Shaping an antibody against Immunity protein 50

An asparagine in a loop near the start of Streptomyces Immunity protein 50 meets a cluster of light-chain side chains in our starting antibody Fv, while the heavy chain lies against nearby helices and another loop. All structures and binding outcomes here are computational estimates, and none has been measured.

Target sequence: MQWITLLNNPEGINAIYLQDPPDLHGVRIHEVSLQVEGPTLKLRFDLPAHPDHPPRKWLAQKYNTVQVELSFSGLKSISLSGFGTDISTDVSLTGEDGVNVKATSAGFHLQANATTAFVSKLSAYANEL

Starting antibody: VH: EVQLQESGPSLVKPSQTLSLTCSVTGDSDSFFYWSWIRKFPGNKLEYMGYIDIFDKTYYHPSLKSRISITRDTSKNQHYLQLSSVTTEDTATYYCANNILEYWGEGTLVTVSA VL: DIVLTQSPATLSVTPGDSVSLSCRASQSVSTNLHWYQQKSHESPRLLIKYASVRNSGIPSRFSGSGSGTDFTLSINSVETEDFGMYFCQQFKESPYTFGGGTKLEIK

Antibody residues are marked heavy or light and numbered sequentially along each chain.

In the opening round, heavy Phe32 in CDR-H1 rests against target Gly12. Is Phe32 to Leu harmful or helpful to the complex? Neither; it is predicted to be roughly neutral. Leucine touches target Leu122 instead, and some contacts elsewhere disappear, including the salt bridge from heavy Asp29 to target Lys57. The contacts do not explain why these losses cost so little. The starting design remains the running best.

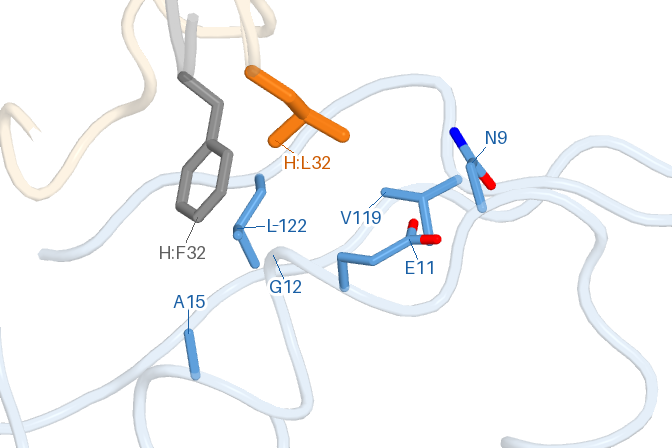
Heavy Phe32 to Leu, with the old side chain gray, the new one orange, and target residues including Gly12 and Leu122 blue. Only one of the repeated predictions is pictured each time, with dashes for its possible hydrogen bonds; the text counts only contacts that most of the models share.

Consider heavy Phe54 to Val in CDR-H2, where the ring lies against target Ala15 and Ile16 in a helix and His53, Pro54 and Pro55 in a loop. Does it raise, lower or preserve binding? It raises predicted binding greatly. Valine keeps contact with target Ala15, His53 and Pro55, so a compact hydrophobic group may fit between helix and loop more comfortably than a bulky ring. The substitution is carried forward.

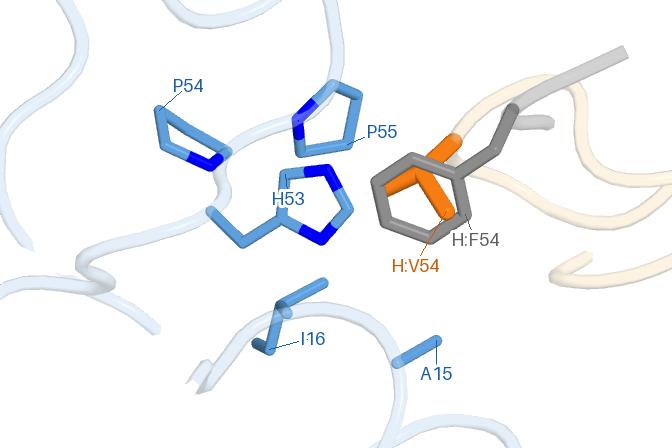
Heavy Phe54 to Val beside target Ala15, Ile16, His53, Pro54 and Pro55.

Heavy Ser30 in CDR-H1 touches target Lys121. How does Ser30 to Asp compare with the running best? It probably matches it. Aspartate meets the same lysine without forming a salt bridge, which may be why the added charge brings no gain. Serine stays.

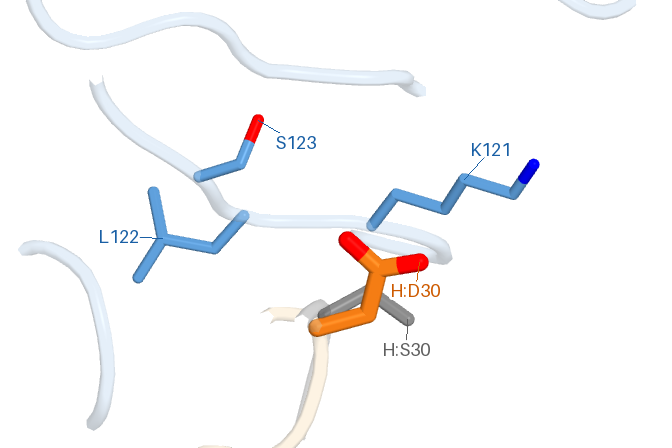
Heavy Ser30 to Asp near target Lys121, Leu122 and Ser123.

Heavy Asp52 in CDR-H2 only grazes target Ala15. Is Asp52 to Thr harmful or helpful? Harmful, by prediction. Threonine makes no lasting contact with the target, but so small a loss hardly explains the result. Aspartate may help shape its own loop, and it is retained.

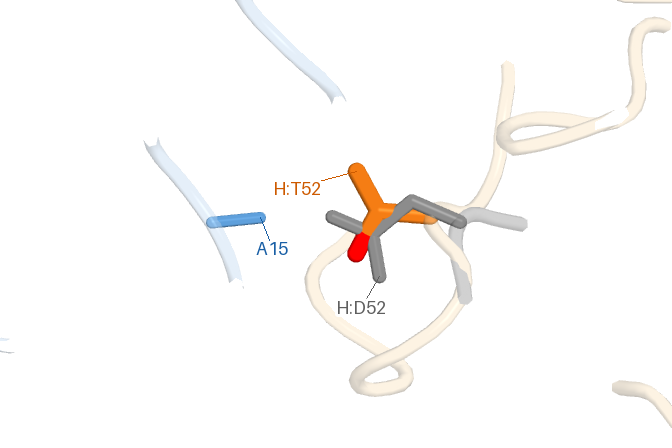
Heavy Asp52 to Thr near target Ala15.

Consider light Tyr50 to Ile in CDR-L2. The tyrosine lies against target Asn8 and Phe118 and hydrogen-bonds to target Asn9. Does binding rise, fall or hold? It is predicted to fall. Isoleucine touches target Asn8, Thr116 and Phe118, but its side chain cannot hydrogen-bond, suggesting that the asparagine loop prefers a polar partner. The substitution is dropped.

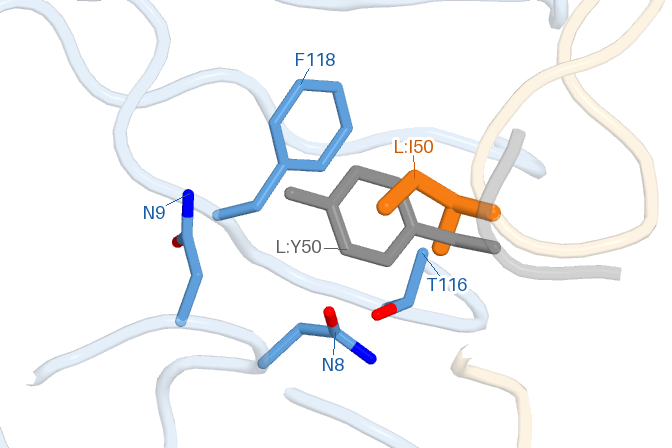
Light Tyr50 to Ile with target Asn8, Asn9, Thr116 and Phe118.

Light Asn32 in CDR-L1 hydrogen-bonds to both the backbone and the side chain of target Asn8. How does Asn32 to Phe fare against the running best? It probably underperforms by a wide margin. No reliable arrangement of the complex emerges, so the new contacts are unknown. A plausible reason is that the ring removes the amide's hydrogen bonds while crowding the loop. Asparagine stays.

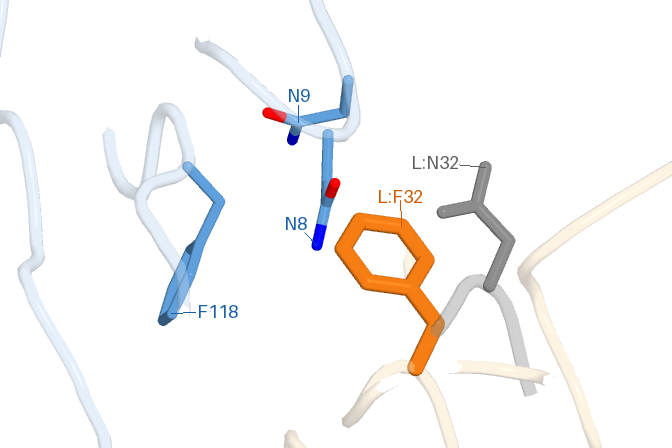
Light Asn32 to Phe with target Asn8, Asn9 and Phe118.

Light Arg54 in CDR-L2 brushes target Glu37. Does Arg54 to Ser harm or help the complex? Neither; the computed effect is about neutral. Serine also brushes the glutamate, suggesting that the charge pairing contributes little at this stage. The running best keeps arginine.

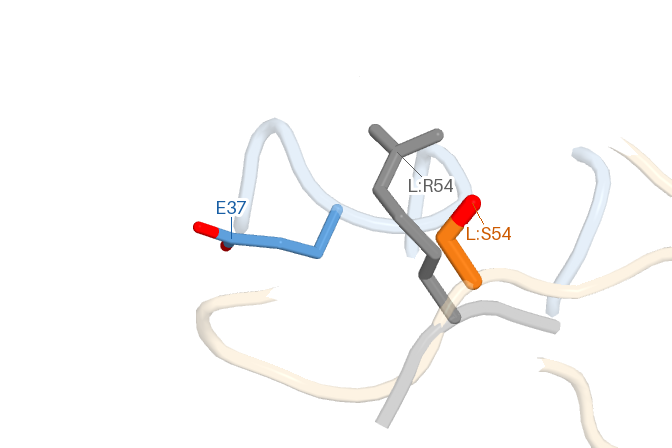
Light Arg54 to Ser near target Glu37.

Consider heavy Ile53 to Met, at a CDR-H2 position that leans on target Pro55 and Trp58. Does it raise, lower or preserve binding? It is expected to preserve it. Methionine keeps both contacts and reaches target Leu122, while heavy Val54 loses target Ala15. Gain and loss may cancel, and isoleucine stays.

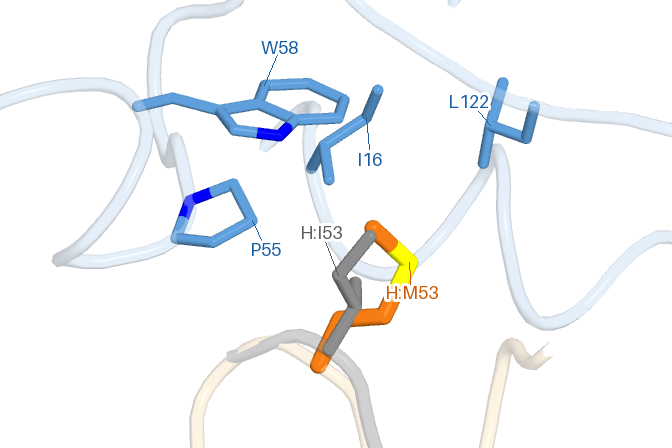
Heavy Ile53 to Met among target Ile16, Pro55, Trp58 and Leu122.

In the running best, heavy Phe32 now sits against target Gly12, Val119 and Leu122. How does Phe32 to Trp compare? It probably outperforms that design. Tryptophan keeps those contacts and adds target Lys121, while heavy Tyr33 settles against target Glu11. Since leucine is about neutral here in the earlier round, aromatic character alone seems unimportant, and the gain may come from the indole's wider reach between helix and strand. Tryptophan is carried forward.

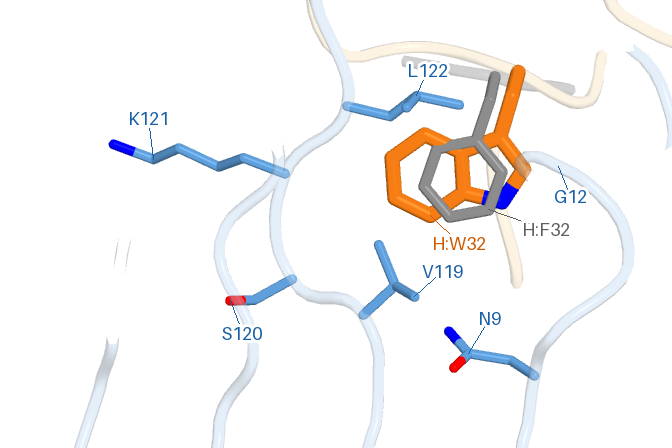
Heavy Phe32 to Trp with target Gly12, Val119, Lys121 and Leu122.

Next door, heavy Tyr33 touches target Glu11 and hydrogen-bonds to it. Is Tyr33 to Met harmful or helpful? Helpful, in the prediction. Methionine makes only faint contact with the glutamate, so the contacts do not explain the gain. Perhaps a flexible side chain is easier to accommodate. Methionine joins the running best.

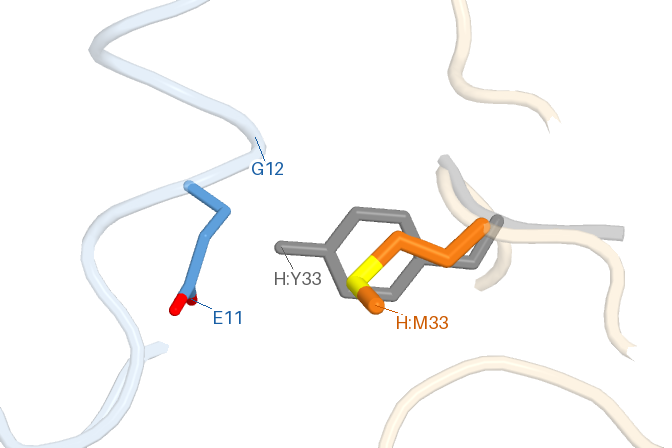
Heavy Tyr33 to Met beside target Glu11 and Gly12.

Consider light Glu93 to Asp, at a CDR-L3 position with no persistent target contact. Does binding rise, fall or hold? Predicted binding holds. Aspartate also stays clear of the target, and elsewhere heavy Thr73 loses contact with target Lys57. Keeping the same charge away from the interface presumably changes little. Glutamate is retained.

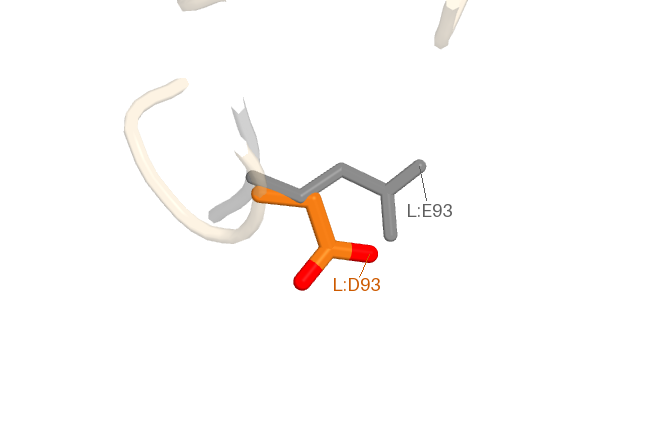
Light Glu93 to Asp, with no target residue close enough to be drawn.

The next round combines heavy Ser30 to Asn, heavy Leu100 to Gln, light Tyr50 to Asn and light Phe91 to Val. Beforehand, heavy Ser30 grazes target Ser120, heavy Leu100 in CDR-H3 has no stable target contact, and light Phe91 in CDR-L3 brushes target Asn8. Light Tyr50 lies against target Asn8, Thr116 and Phe118 and hydrogen-bonds to target Asn9. How does the set compare with the running best? It probably does better, and all four substitutions are carried forward.

Heavy Asn30 now hydrogen-bonds to the backbone of target Ser120 and Leu122 and touches target Lys121. Light Asn50 keeps the tyrosine's packing partners and, unlike isoleucine, offers a hydrogen bond, now to target Asn8. Heavy Gln100 stays out of steady contact, and light Val91 only skims target Asn8 and Glu11. Elsewhere, light Thr31 gains hydrogen bonds to target Asn8 and Thr116, while heavy Trp32 loses target Lys121 and light Val53 loses target Thr116. The new hydrogen bonds may account for the gain, but no single substitution can be credited.

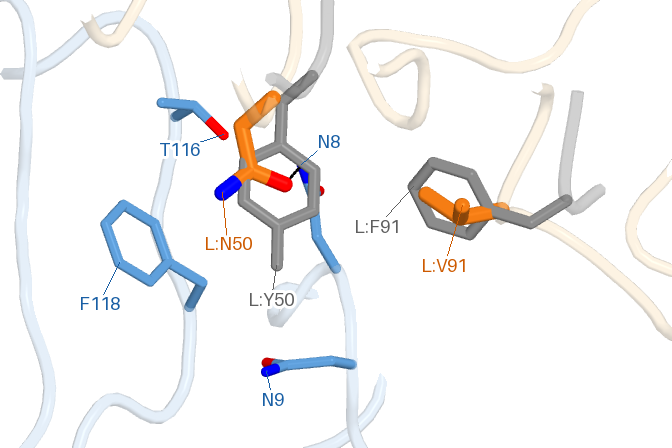
Light Tyr50 to Asn and light Phe91 to Val with target Asn8, Asn9, Thr116 and Phe118.

Light Thr31 in CDR-L1 hydrogen-bonds to target Asn8 and Thr116 and nestles against the latter. Is Thr31 to Tyr harmful or helpful? It is predicted to be harmful. Tyrosine lies against target Thr115 and Thr116 without those bonds. Light Asn32 gains a hydrogen bond to target Asn8, but light Asn50 loses target Thr116 and heavy Met33 loses target Glu11. The ring likely carries its hydroxyl too far out to replace that of threonine, which stays.

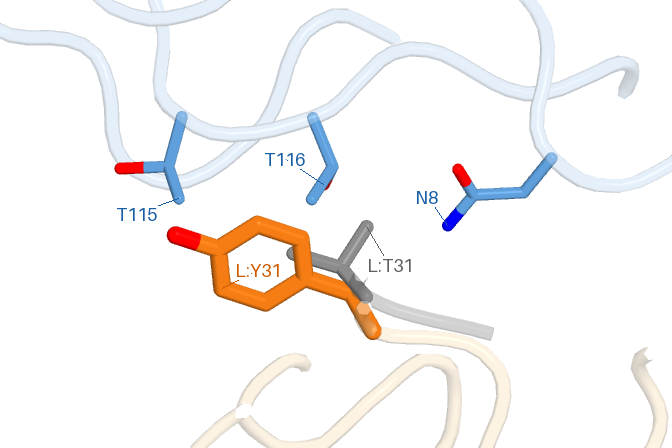
Light Thr31 to Tyr with target Asn8, Thr115 and Thr116.

Consider heavy Tyr50 to Asn, heavy Val54 to Ile, heavy Asp55 to Asn and light Thr31 to Ser together. In CDR-H2, heavy Tyr50 grazes target Glu11, heavy Val54 fits against target Ala15, His53 and Pro55, and heavy Asp55 forms a salt bridge with target Arg56. Light Thr31 bonds to target Asn8 and Thr116. Does the set raise, lower or preserve binding? It lowers predicted binding sharply, leaving no trustworthy model of the complex. Losing the salt bridge or crowding heavy position 54 could contribute, but the effects cannot be separated. None of the four is kept.

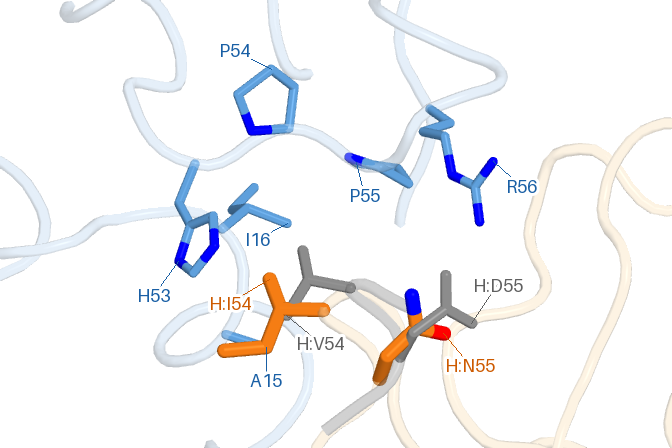
Heavy Val54 to Ile and heavy Asp55 to Asn near target Ala15, His53, Pro55 and Arg56.

The best design overall carries heavy Ser30 to Asn, Phe32 to Trp, Tyr33 to Met, Phe54 to Val and Leu100 to Gln, with light Tyr50 to Asn and Phe91 to Val. It is predicted to bind far better than the start, and its interface is modelled with confidence.

Final antibody: VH: EVQLQESGPSLVKPSQTLSLTCSVTGDSDNFWMWSWIRKFPGNKLEYMGYIDIVDKTYYHPSLKSRISITRDTSKNQHYLQLSSVTTEDTATYYCANNIQEYWGEGTLVTVSA VL: DIVLTQSPATLSVTPGDSVSLSCRASQSVSTNLHWYQQKSHESPRLLIKNASVRNSGIPSRFSGSGSGTDFTLSINSVETEDFGMYFCQQVKESPYTFGGGTKLEIK

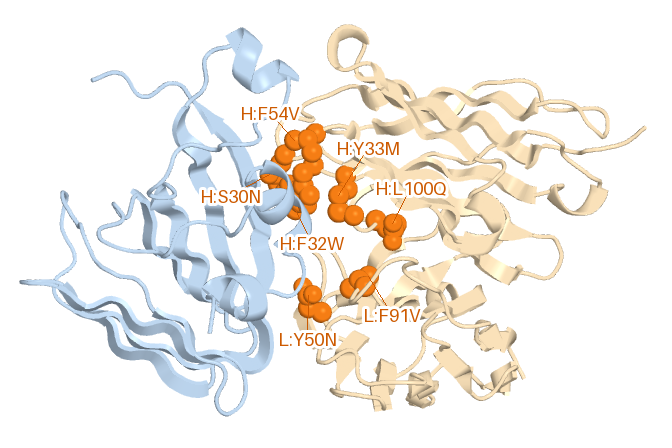
The whole final complex, with the target pale blue, the binder pale orange and side chains that differ from the start as orange spheres.

On the heavy chain, the predictions favor hydrophobic side chains sized to their surroundings: compact valine at 54 against target Ala15, His53 and Pro55, broad tryptophan at 32 across target Gly12, Val119 and Leu122, methionine over tyrosine at 33, and either isoleucine or methionine at 53. Heavy Asn30 bonding to the target backbone and heavy Asp55 pairing with target Arg56 complete that surface, though neither contribution is isolated.

On the light chain, the predictions favor small polar side chains around target Asn8 and Thr116: threonine at 31, asparagine at 32, and a hydrogen-bonding residue at 50. They argue against aromatic rings at light 31, light 32 and heavy 54, isoleucine at light 50, and threonine in place of heavy Asp52.